Researcher: What surface of the target, a Rieske domain-containing protein, does this antibody Fv cover?

The target sequence is: MAQWVRLCGVGEAPAVGKVMESEAGGVEICLANVNGELSAIDNVCPHRQGPMGQGWLEGEAVVCPWHSWTFSLKTGLSEYPVHERVDVFAVRVEGEDVMVNLEPEPRGAGLNLSGGDGTRG

The starting design is: VH: QVELVQSGAEVKKPGESLKISCKGSGYNLDYYPIGWVRQAPGKGLEWMGIIPFYNSKARYSPSFQGQVTISADKSISTAYLQWSSLKASDTAMYYCATMDFSDDDVDYWGQGTLVTVSS VL: DIALTQPASVSGSPGQSITISCTGTSSDVKSFALVSWYQQHPGKAPKLMIYDVNKRPSGVSNRFSGSKSGNTASLTISGLQAEDEADYYCSSPSVESKGEVFGGGTKLTVL

Computed backbone of the complex, before any changes:
Amino acid sequence: MAQWVRLCGVGEAPAVGKVMESEAGGVEICLANVNGELSAIDNVCPHRQGPMGQGWLEGEAVVCPWHSWTFSLKTGLSEYPVHERVDVFAVRVEGEDVMVNLEPEPRGAGLNLSGGDGTRG
Amino acid sequence: QVELVQSGAEVKKPGESLKISCKGSGYNLDYYPIGWVRQAPGKGLEWMGIIPFYNSKARYSPSFQGQVTISADKSISTAYLQWSSLKASDTAMYYCATMDFSDDDVDYWGQGTLVTVSS
Amino acid sequence: DIALTQPASVSGSPGQSITISCTGTSSDVKSFALVSWYQQHPGKAPKLMIYDVNKRPSGVSNRFSGSKSGNTASLTISGLQAEDEADYYCSSPSVESKGEVFGGGTKLTVL
């Protein structure tokens, strides 16, 4: 069930090319702005709980500032190290508000090419 | 097991360049970045920066940004620390280390490279 | 940058317990989330004794334990032995350092 909540005001969102920490409904969120498009992932790095929103962008990925673990904003899959993952949250702007869906994107969505049953998306 | 072997001690004069090395063996270093730590004589440990082999993009502590170059050659599992112009204040012991505190509960340190810079 | 403050020295007698403190002062509260402790004998590389506040690596004696309360982490060494005489450093992840920050170190003397 979708759980859309207000994350922040539009004027509080990160500038183009930046990330920030945010929080809604008890969930820590890394909010990123890539070329004017907002994306949201789990703020808690699965390595040692590093604060993703205090890191930086390299392309369409966020680099954790503690030990450089790097995750795609689109899929939540790690670029470094391999086989790691963070949750991805849907984001939309409604008037003056940045809204986030606290129900994470289904993990299969970012791994449509996973070969478990041989099906490709 | 995992081993980090550093290049030997160096005695240099101010203004000279230097590149010291840290060679890893015993496992795939794609999972473990190399950090560099300085310890001036009689002083504590100072973090200098980190380099993952996967993309060889170094990240520096502010105190060392622009002061040294950290690099890596993945094909020989080796990280480097380099100065273009040494100063007497660069005299220190330099350690490389893997600082992965995940479920493996082990980190590895090189033996250290003593760099002495004096006229 | 985050600062980690340790006492310059502590001492104890064989068989006693001692505690070394590490107090974080920082503009970034999350940087003190996970604390590690290193032992360094003269002329040797540091050795990890405690990570994630209170976890011991394989091969480290259970005489070494860690804890944290508020902004202060503690390393406790029970049953003090002569070979415990060394310098001890705490460390914590740091955003500004792009890695770790170390405390100034504590010299442990076994009398």
């Amino acid at each position: 069930m979708a759980q859309w909540v207000r994350l922040c005001g539009v004027g509080e969102a990160p500038a183009v090319g930046k990330v920030m920490e945010s929080e809604a409904g008890g969930v820590e969120i890394c909010l990123a702005n890539v070329n004017g498009e907002l994306s949201a992932i789990d703020n808690v790095c699965p390595h040692r709980q590093g604060p993703m929103g205090q890191g930086w962008l390299e392309g369409e990925a966020v680099v954790c500032p503690w030990h450089s673990w790097t995750f795609s904003l689109k899929t939540g899959l790690s670029e470094y190290p391999v086989h790691e993952r963070v949750d991805v949250f849907a984001v939309r702007v409604e008037g003056e508000d940045v809204m986030v869906n606290l129900e994470p994107e289904p993990r299969g969505a970012g791994l449509n090419l996973s070969g478990g049953d041989g099906t490709r998306g | 097991q995992v081993e980090l072997v550093q290049s030997g001690a160096e005695v240099k004069k101010p203004g000279e360049s230097l590149k010291i090395s840290c060679k890893g063996s015993g496992y795939n270093l794609d999972y473990y970045p190399i950090g560099w730590v300085r310890q001036a004589p009689g002083k504590g440990l100072e973090w200098m920066g980190i380099i993952p082999f996967y993309n060889s993009k170094a990240r520096y502590s502010p105190s060392f940004q622009g002061q040294v170059t950290i690099s890596a050659d993945k094909s020989i599992s080796t990280a480097y620390l380099q100065w273009s112009s040494l100063k007497a204040s660069d005299t220190a012991m330099y350690y490389c280390a893997t600082m992965d505190f995940s479920d493996d509960d082990v980190d590895y340190w090189g033996q250290g490279t003593l760099v002495t810079v004096s006229s | 940058d985050i600062a980690l403050t340790q006492p310059a020295s502590v001492s104890g007698s064989p068989g006693q317990s001692i505690t070394i403190s590490c107090t974080g002062t920082s503009s970034d509260v999350k940087s003190f989330a996970l604390v590690s402790w290193y032992q360094q004998h003269p002329g040797k590389a540091p050795k990890l004794m405690i990570y994630d506040v209170n976890k011991r690596p394989s091969g480290v004696s259970n005489r070494f334990s860690g804890s944290k309360s508020g902004n202060t982490a503690s390393l406790t060494i029970s049953g003090l032995q002569a070979e415990d005489e060394a310098d001890y450093y705490c460390s914590s992840p740091s955003v500004e350092s792009k890695g770790e920050v170390f405390g100034g170190g504590t010299k442990l003397t076994v009398l």

Modeller: It covers a patch made mostly of loops and strands. Rings are plentiful there, including the target's Trp56, Trp66, His67 and Tyr80, alongside its charged Glu21, Glu28, Arg48 and Glu58. Every structure and binding outcome here is computed, not measured. HC and LC mark the binder's heavy and light chains, each numbered sequentially.

Researcher: The first step pairs LC Ala33Gly with LC Val95Phe. How does it fare?

Modeller: It is a large predicted loss. In the starting design, LC Ala33 in CDR-L1 has no persistent target contact, while LC Val95 in CDR-L3 rests against the target's Gln54 and Pro65. The variant cannot be placed reliably, so its contacts are unknown. A phenyl ring may be too big for the valine's space, or glycine may loosen its loop. The starting design remains the incumbent.

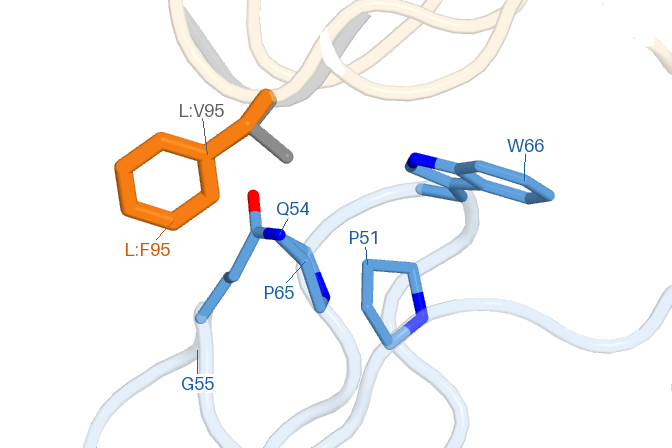
LC Val95Phe is overlaid on the earlier pose, with the old side chain gray, the new one orange, and target residues including Gln54 and Pro65 blue. The close-ups each come from a single predicted structure, whose polar contacts are dashed; some don't hold up in repeat predictions, and the text doesn't count them.

Researcher: What about HC Asp30Thr with HC Pro33Trp?

Modeller: That pair is superior by the score, and both CDR-H1 substitutions are kept. HC Asp30 only grazes the target's Tyr80, whereas threonine lies against its Val82. HC Pro33 also touches target Tyr80, but tryptophan meets target His67 instead. Threonine's methyl group and the broad indole ring plausibly improve packing, though their contributions cannot be separated. The gain comes despite HC Arg59 losing a hydrogen bond to target Ser68.

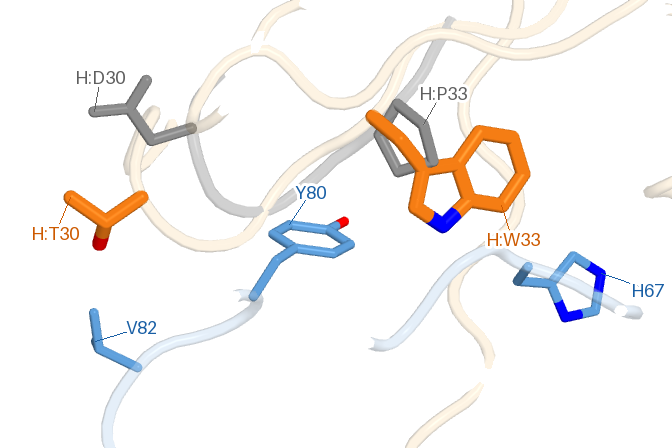
HC Pro33Trp and HC Asp30Thr appear with target His67, Tyr80 and Val82.

Researcher: What does LC Glu100Asn do to that incumbent?

Modeller: It gives a predicted loss and is dropped. LC Glu100 in CDR-L3 hydrogen-bonds to target His67, while the shorter, neutral asparagine finds no lasting partner. The binder shifts, separating HC Trp33 and HC Ile50 from that histidine and HC Tyr31 from target Trp69. New contacts, including a salt bridge from HC Asp105 to target Arg48, do not compensate. The glutamate probably helps set the binder's orientation.

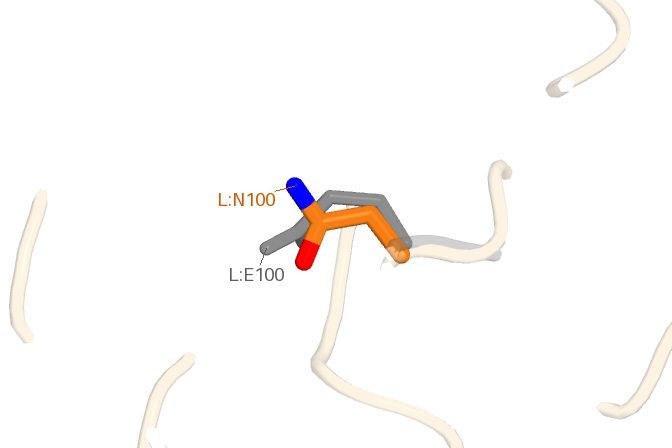
LC Glu100Asn is shown with the old binder overlaid on the new pose and no target residue near enough to draw.

Researcher: And HC Phe101Tyr together with LC Ser31Asn?

Modeller: The variant is inferior by the score, so neither is kept. Either ring at HC position 101, in CDR-H3, lies against target Arg48. In CDR-L1, LC Asn31 retains serine's contact with target Trp66 and adds a hydrogen bond to it, but LC Lys30 loses touch with that tryptophan. This trade may be unfavorable, or the tyrosine hydroxyl may carry a cost. An extra hydrogen bond does not guarantee improvement.

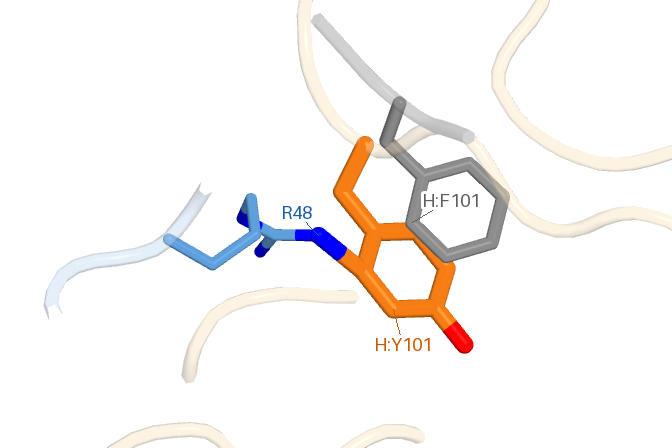
HC Phe101Tyr is shown beside target Arg48.

Researcher: Suppose HC Phe101Tyr comes with LC Val95Met instead.

Modeller: Then the predicted loss is large, and the incumbent stays. The original residues touch the target's Arg48, Gln54 and Pro65, but the variant has no dependable placement. Both steps that enlarge LC Val95 fare very poorly, suggesting that its site suits a compact side chain. Neither tests that substitution alone, however.

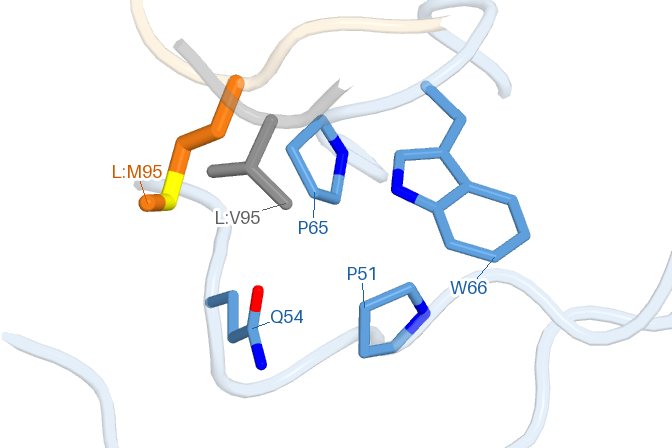
LC Val95Met appears with target Pro51, Gln54, Pro65 and Trp66.

Researcher: How does HC Phe53Leu do by itself?

Modeller: It brings a predicted gain and joins the incumbent. Neither phenylalanine nor the smaller leucine at this CDR-H2 position holds a contact with the target, so the contacts do not explain the result.

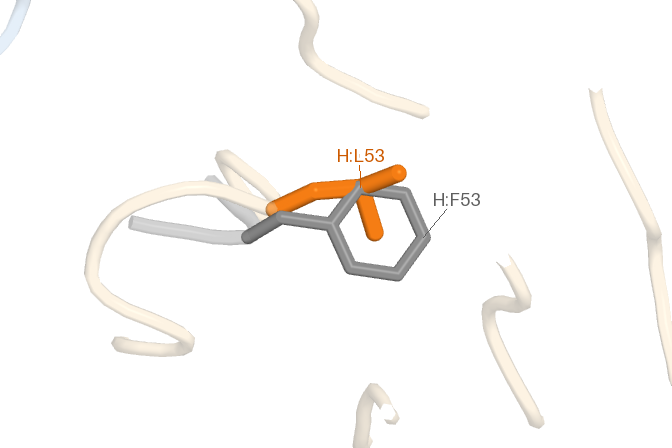
HC Phe53Leu is shown with no target residue within drawing distance.

Researcher: What happens with HC Asn28Asp?

Modeller: It is about level by the score and is not adopted. This CDR-H1 position makes no consistent target contact as either amide or acid. Nearby HC Thr30 gains a backbone-to-backbone hydrogen bond with target Val82, without evident benefit.

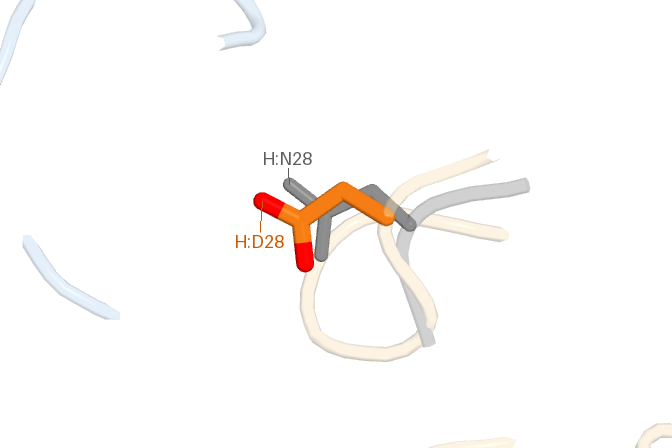
HC Asn28Asp is shown with no target residue close enough to include.

Researcher: And LC Lys30Ile?

Modeller: That is far inferior by the score and is discarded. LC Lys30 in CDR-L1 forms salt bridges with the target's Glu21 and Glu28 and leans on its Trp66. Isoleucine offers hydrocarbon but no charge, and the variant has no trustworthy binding geometry. Losing the partner for two acids is the likely cause.

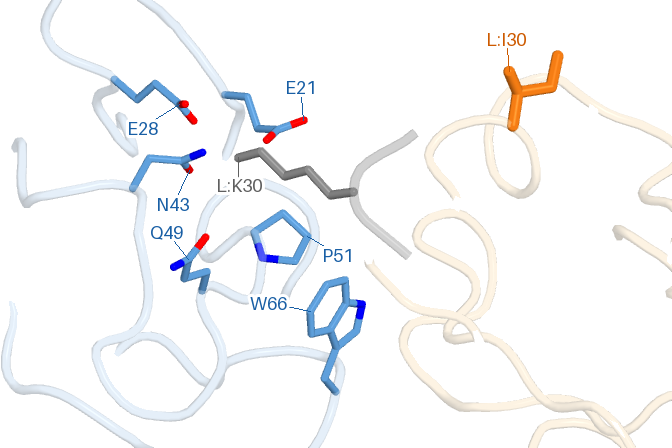
LC Lys30Ile is overlaid on the earlier pose near target residues including Glu21, Glu28 and Trp66.

Researcher: What comes of LC Ser31Gly plus LC Pro93Trp?

Modeller: A large predicted loss, leaving the incumbent unchanged. LC Ser31 and LC Pro93, the latter in CDR-L3, both sit against target Trp66, and no reliable arrangement emerges once they are replaced. Tryptophan could crowd that ring, while removing proline and adding glycine could loosen both loops. The step cannot distinguish these possibilities.

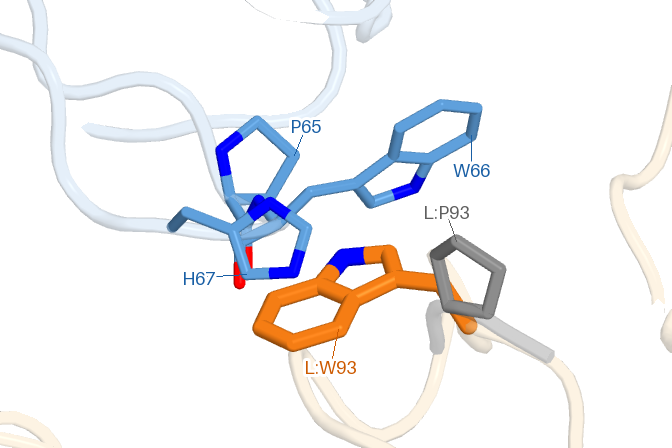
LC Pro93Trp is overlaid on the earlier pose beside target Pro65, Trp66 and His67.

Researcher: How does LC Lys30Ser compare with the incumbent?

Modeller: It is far inferior by the score and is set aside. Serine cannot reproduce the salt bridges to target Glu21 and Glu28, and the binder's placement becomes uncertain. Since a small polar residue and a hydrophobic one both fare badly, lysine's positive charge and reach seem to be what matter.

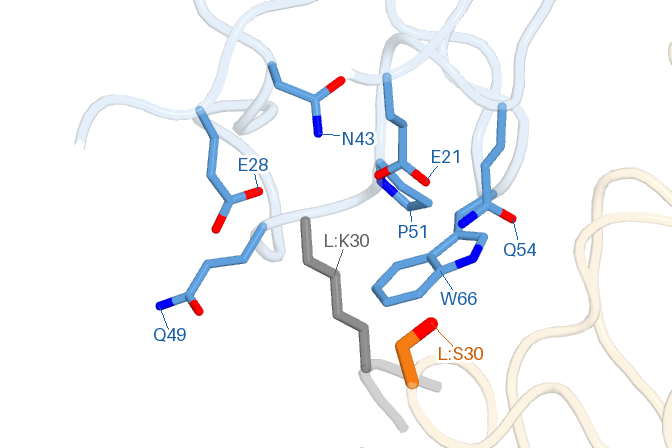
LC Lys30Ser is overlaid on the earlier pose, with target Glu21, Glu28 and Trp66 among the residues drawn.

Researcher: What about HC Pro52Tyr with LC Lys98Ala?

Modeller: The predicted loss is large, so neither carries forward. HC Pro52 in CDR-H2 nestles against target Tyr80, and LC Lys98 in CDR-L3 lies along target Trp56. The variant yields no credible complex to inspect. Tyrosine may overfill the first site, while alanine may be too short for the second.

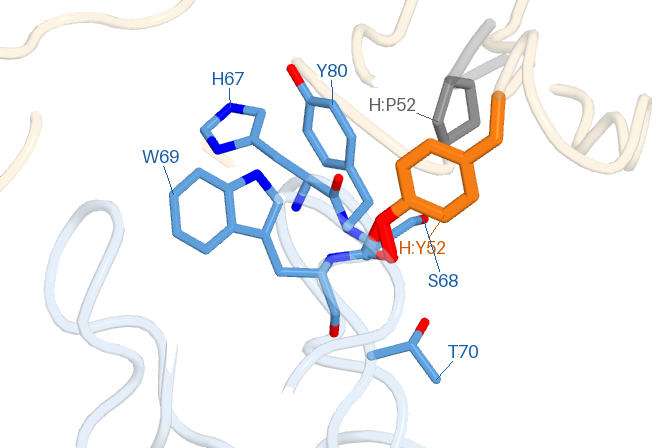
HC Pro52Tyr appears with target residues including His67, Trp69 and Tyr80.

Researcher: And HC Asn28Asp combined with LC Val29Ser?

Modeller: This pair is superior by the score, and both enter the incumbent. Neither position steadily touches the target, before or after. Elsewhere, HC Thr30 gains the backbone hydrogen bond with target Val82, and HC Arg59 recovers its bond to target Ser68. HC Asn28Asp alone gives the first bond without a gain, which points to LC Val29Ser in CDR-L1, alone or in combination. Its effect is presumably indirect.

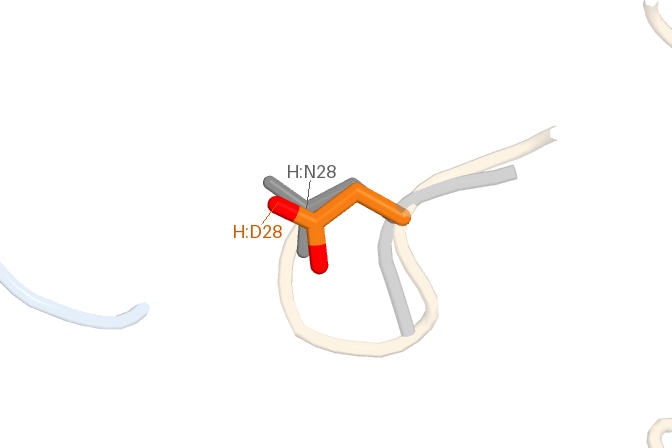
HC Asn28Asp is pictured with no target residue near enough to draw.

Researcher: How does HC Pro52Lys fare alongside HC Asp105Gln?

Modeller: It suffers a large predicted loss, and the incumbent holds. HC Pro52 contacts target Tyr80, whereas HC Asp105 in CDR-H3 merely brushes target Arg48. The variant cannot be positioned with confidence. Both replacements of this proline accompany large losses, suggesting that its compact, rigid ring matters, although each comes with another substitution.

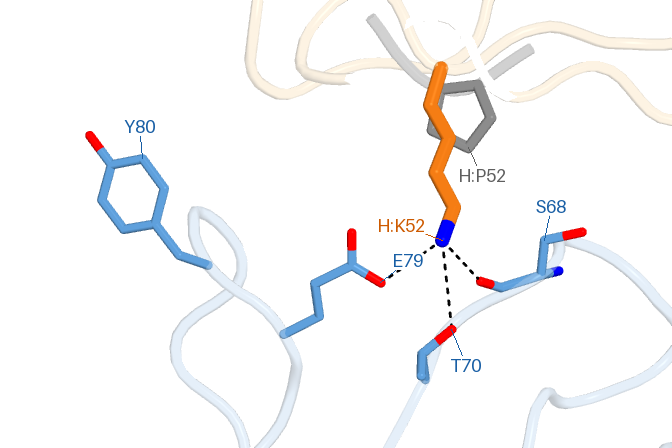
HC Pro52Lys appears with target Ser68, Thr70, Glu79 and Tyr80.

Researcher: What does LC Ser31Val do?

Modeller: It is inferior by the score and is not kept. Serine lightly touches target Trp66, while valine makes no sustained contact, and the bond from HC Arg59 to target Ser68 disappears. Serine may suit this loop by being both small and polar, though its slight contact explains little.

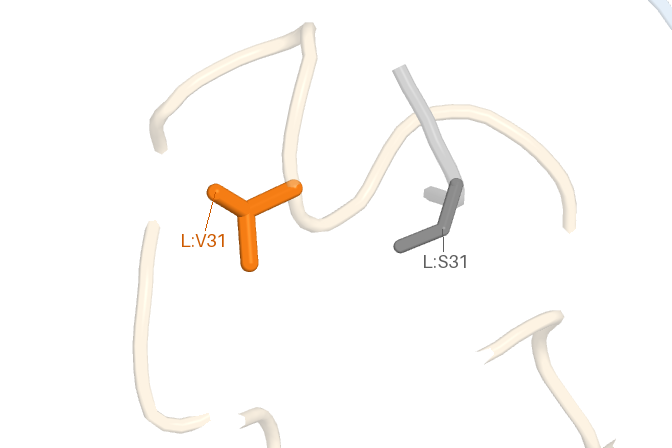
LC Ser31Val is shown with the old binder overlaid on the new pose and no target residue in drawing range.

Researcher: Which design is best overall?

Modeller: The one carrying HC Asn28Asp, HC Asp30Thr, HC Pro33Trp, HC Phe53Leu and LC Val29Ser. It is far superior to the start by the score, and its interface is predicted with confidence.

Its sequence is: VH: QVELVQSGAEVKKPGESLKISCKGSGYDLTYYWIGWVRQAPGKGLEWMGIIPLYNSKARYSPSFQGQVTISADKSISTAYLQWSSLKASDTAMYYCATMDFSDDDVDYWGQGTLVTVSS VL: DIALTQPASVSGSPGQSITISCTGTSSDSKSFALVSWYQQHPGKAPKLMIYDVNKRPSGVSNRFSGSKSGNTASLTISGLQAEDEADYYCSSPSVESKGEVFGGGTKLTVL

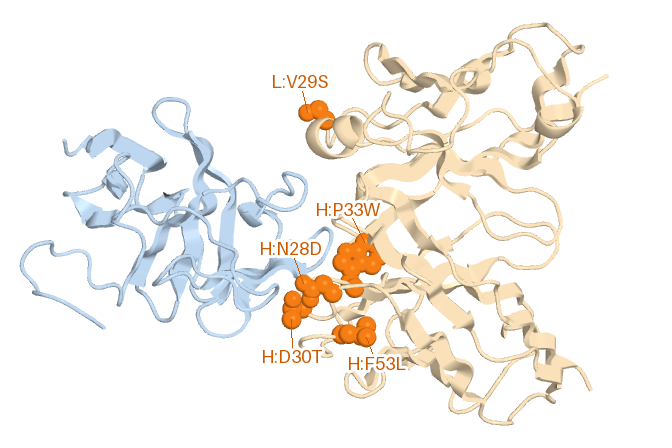
The whole final complex shows the target in pale blue, the binder in pale orange, and side chains that differ from the start as orange spheres.

Researcher: So what does this target want from a binder?

Modeller: The predictions favor complementary charges around closely fitted rings. The clearest cases are a long, positive side chain at LC position 30 for target Glu21 and Glu28, and glutamate at LC position 100 for target His67. HC Lys57 and HC Arg59 also pair with target Glu58, and LC Asp52 with target Arg48, though no step tests them.

For packing, they favor HC Thr30 and HC Trp33 together, against target Val82 and His67. Compact residues appear to suit three other sites: HC Pro52 at target Tyr80, LC Pro93 at target Trp66, and LC Val95 at target Gln54 and Pro65. Paired substitutions caution against enlarging those three or shortening LC Lys98 beside target Trp56. Single substitutions argue more directly against removing the charge of LC Lys30 or LC Glu100, or replacing LC Ser31 with valine. Positions without direct contact can still offer predicted gains, as HC Leu53 shows.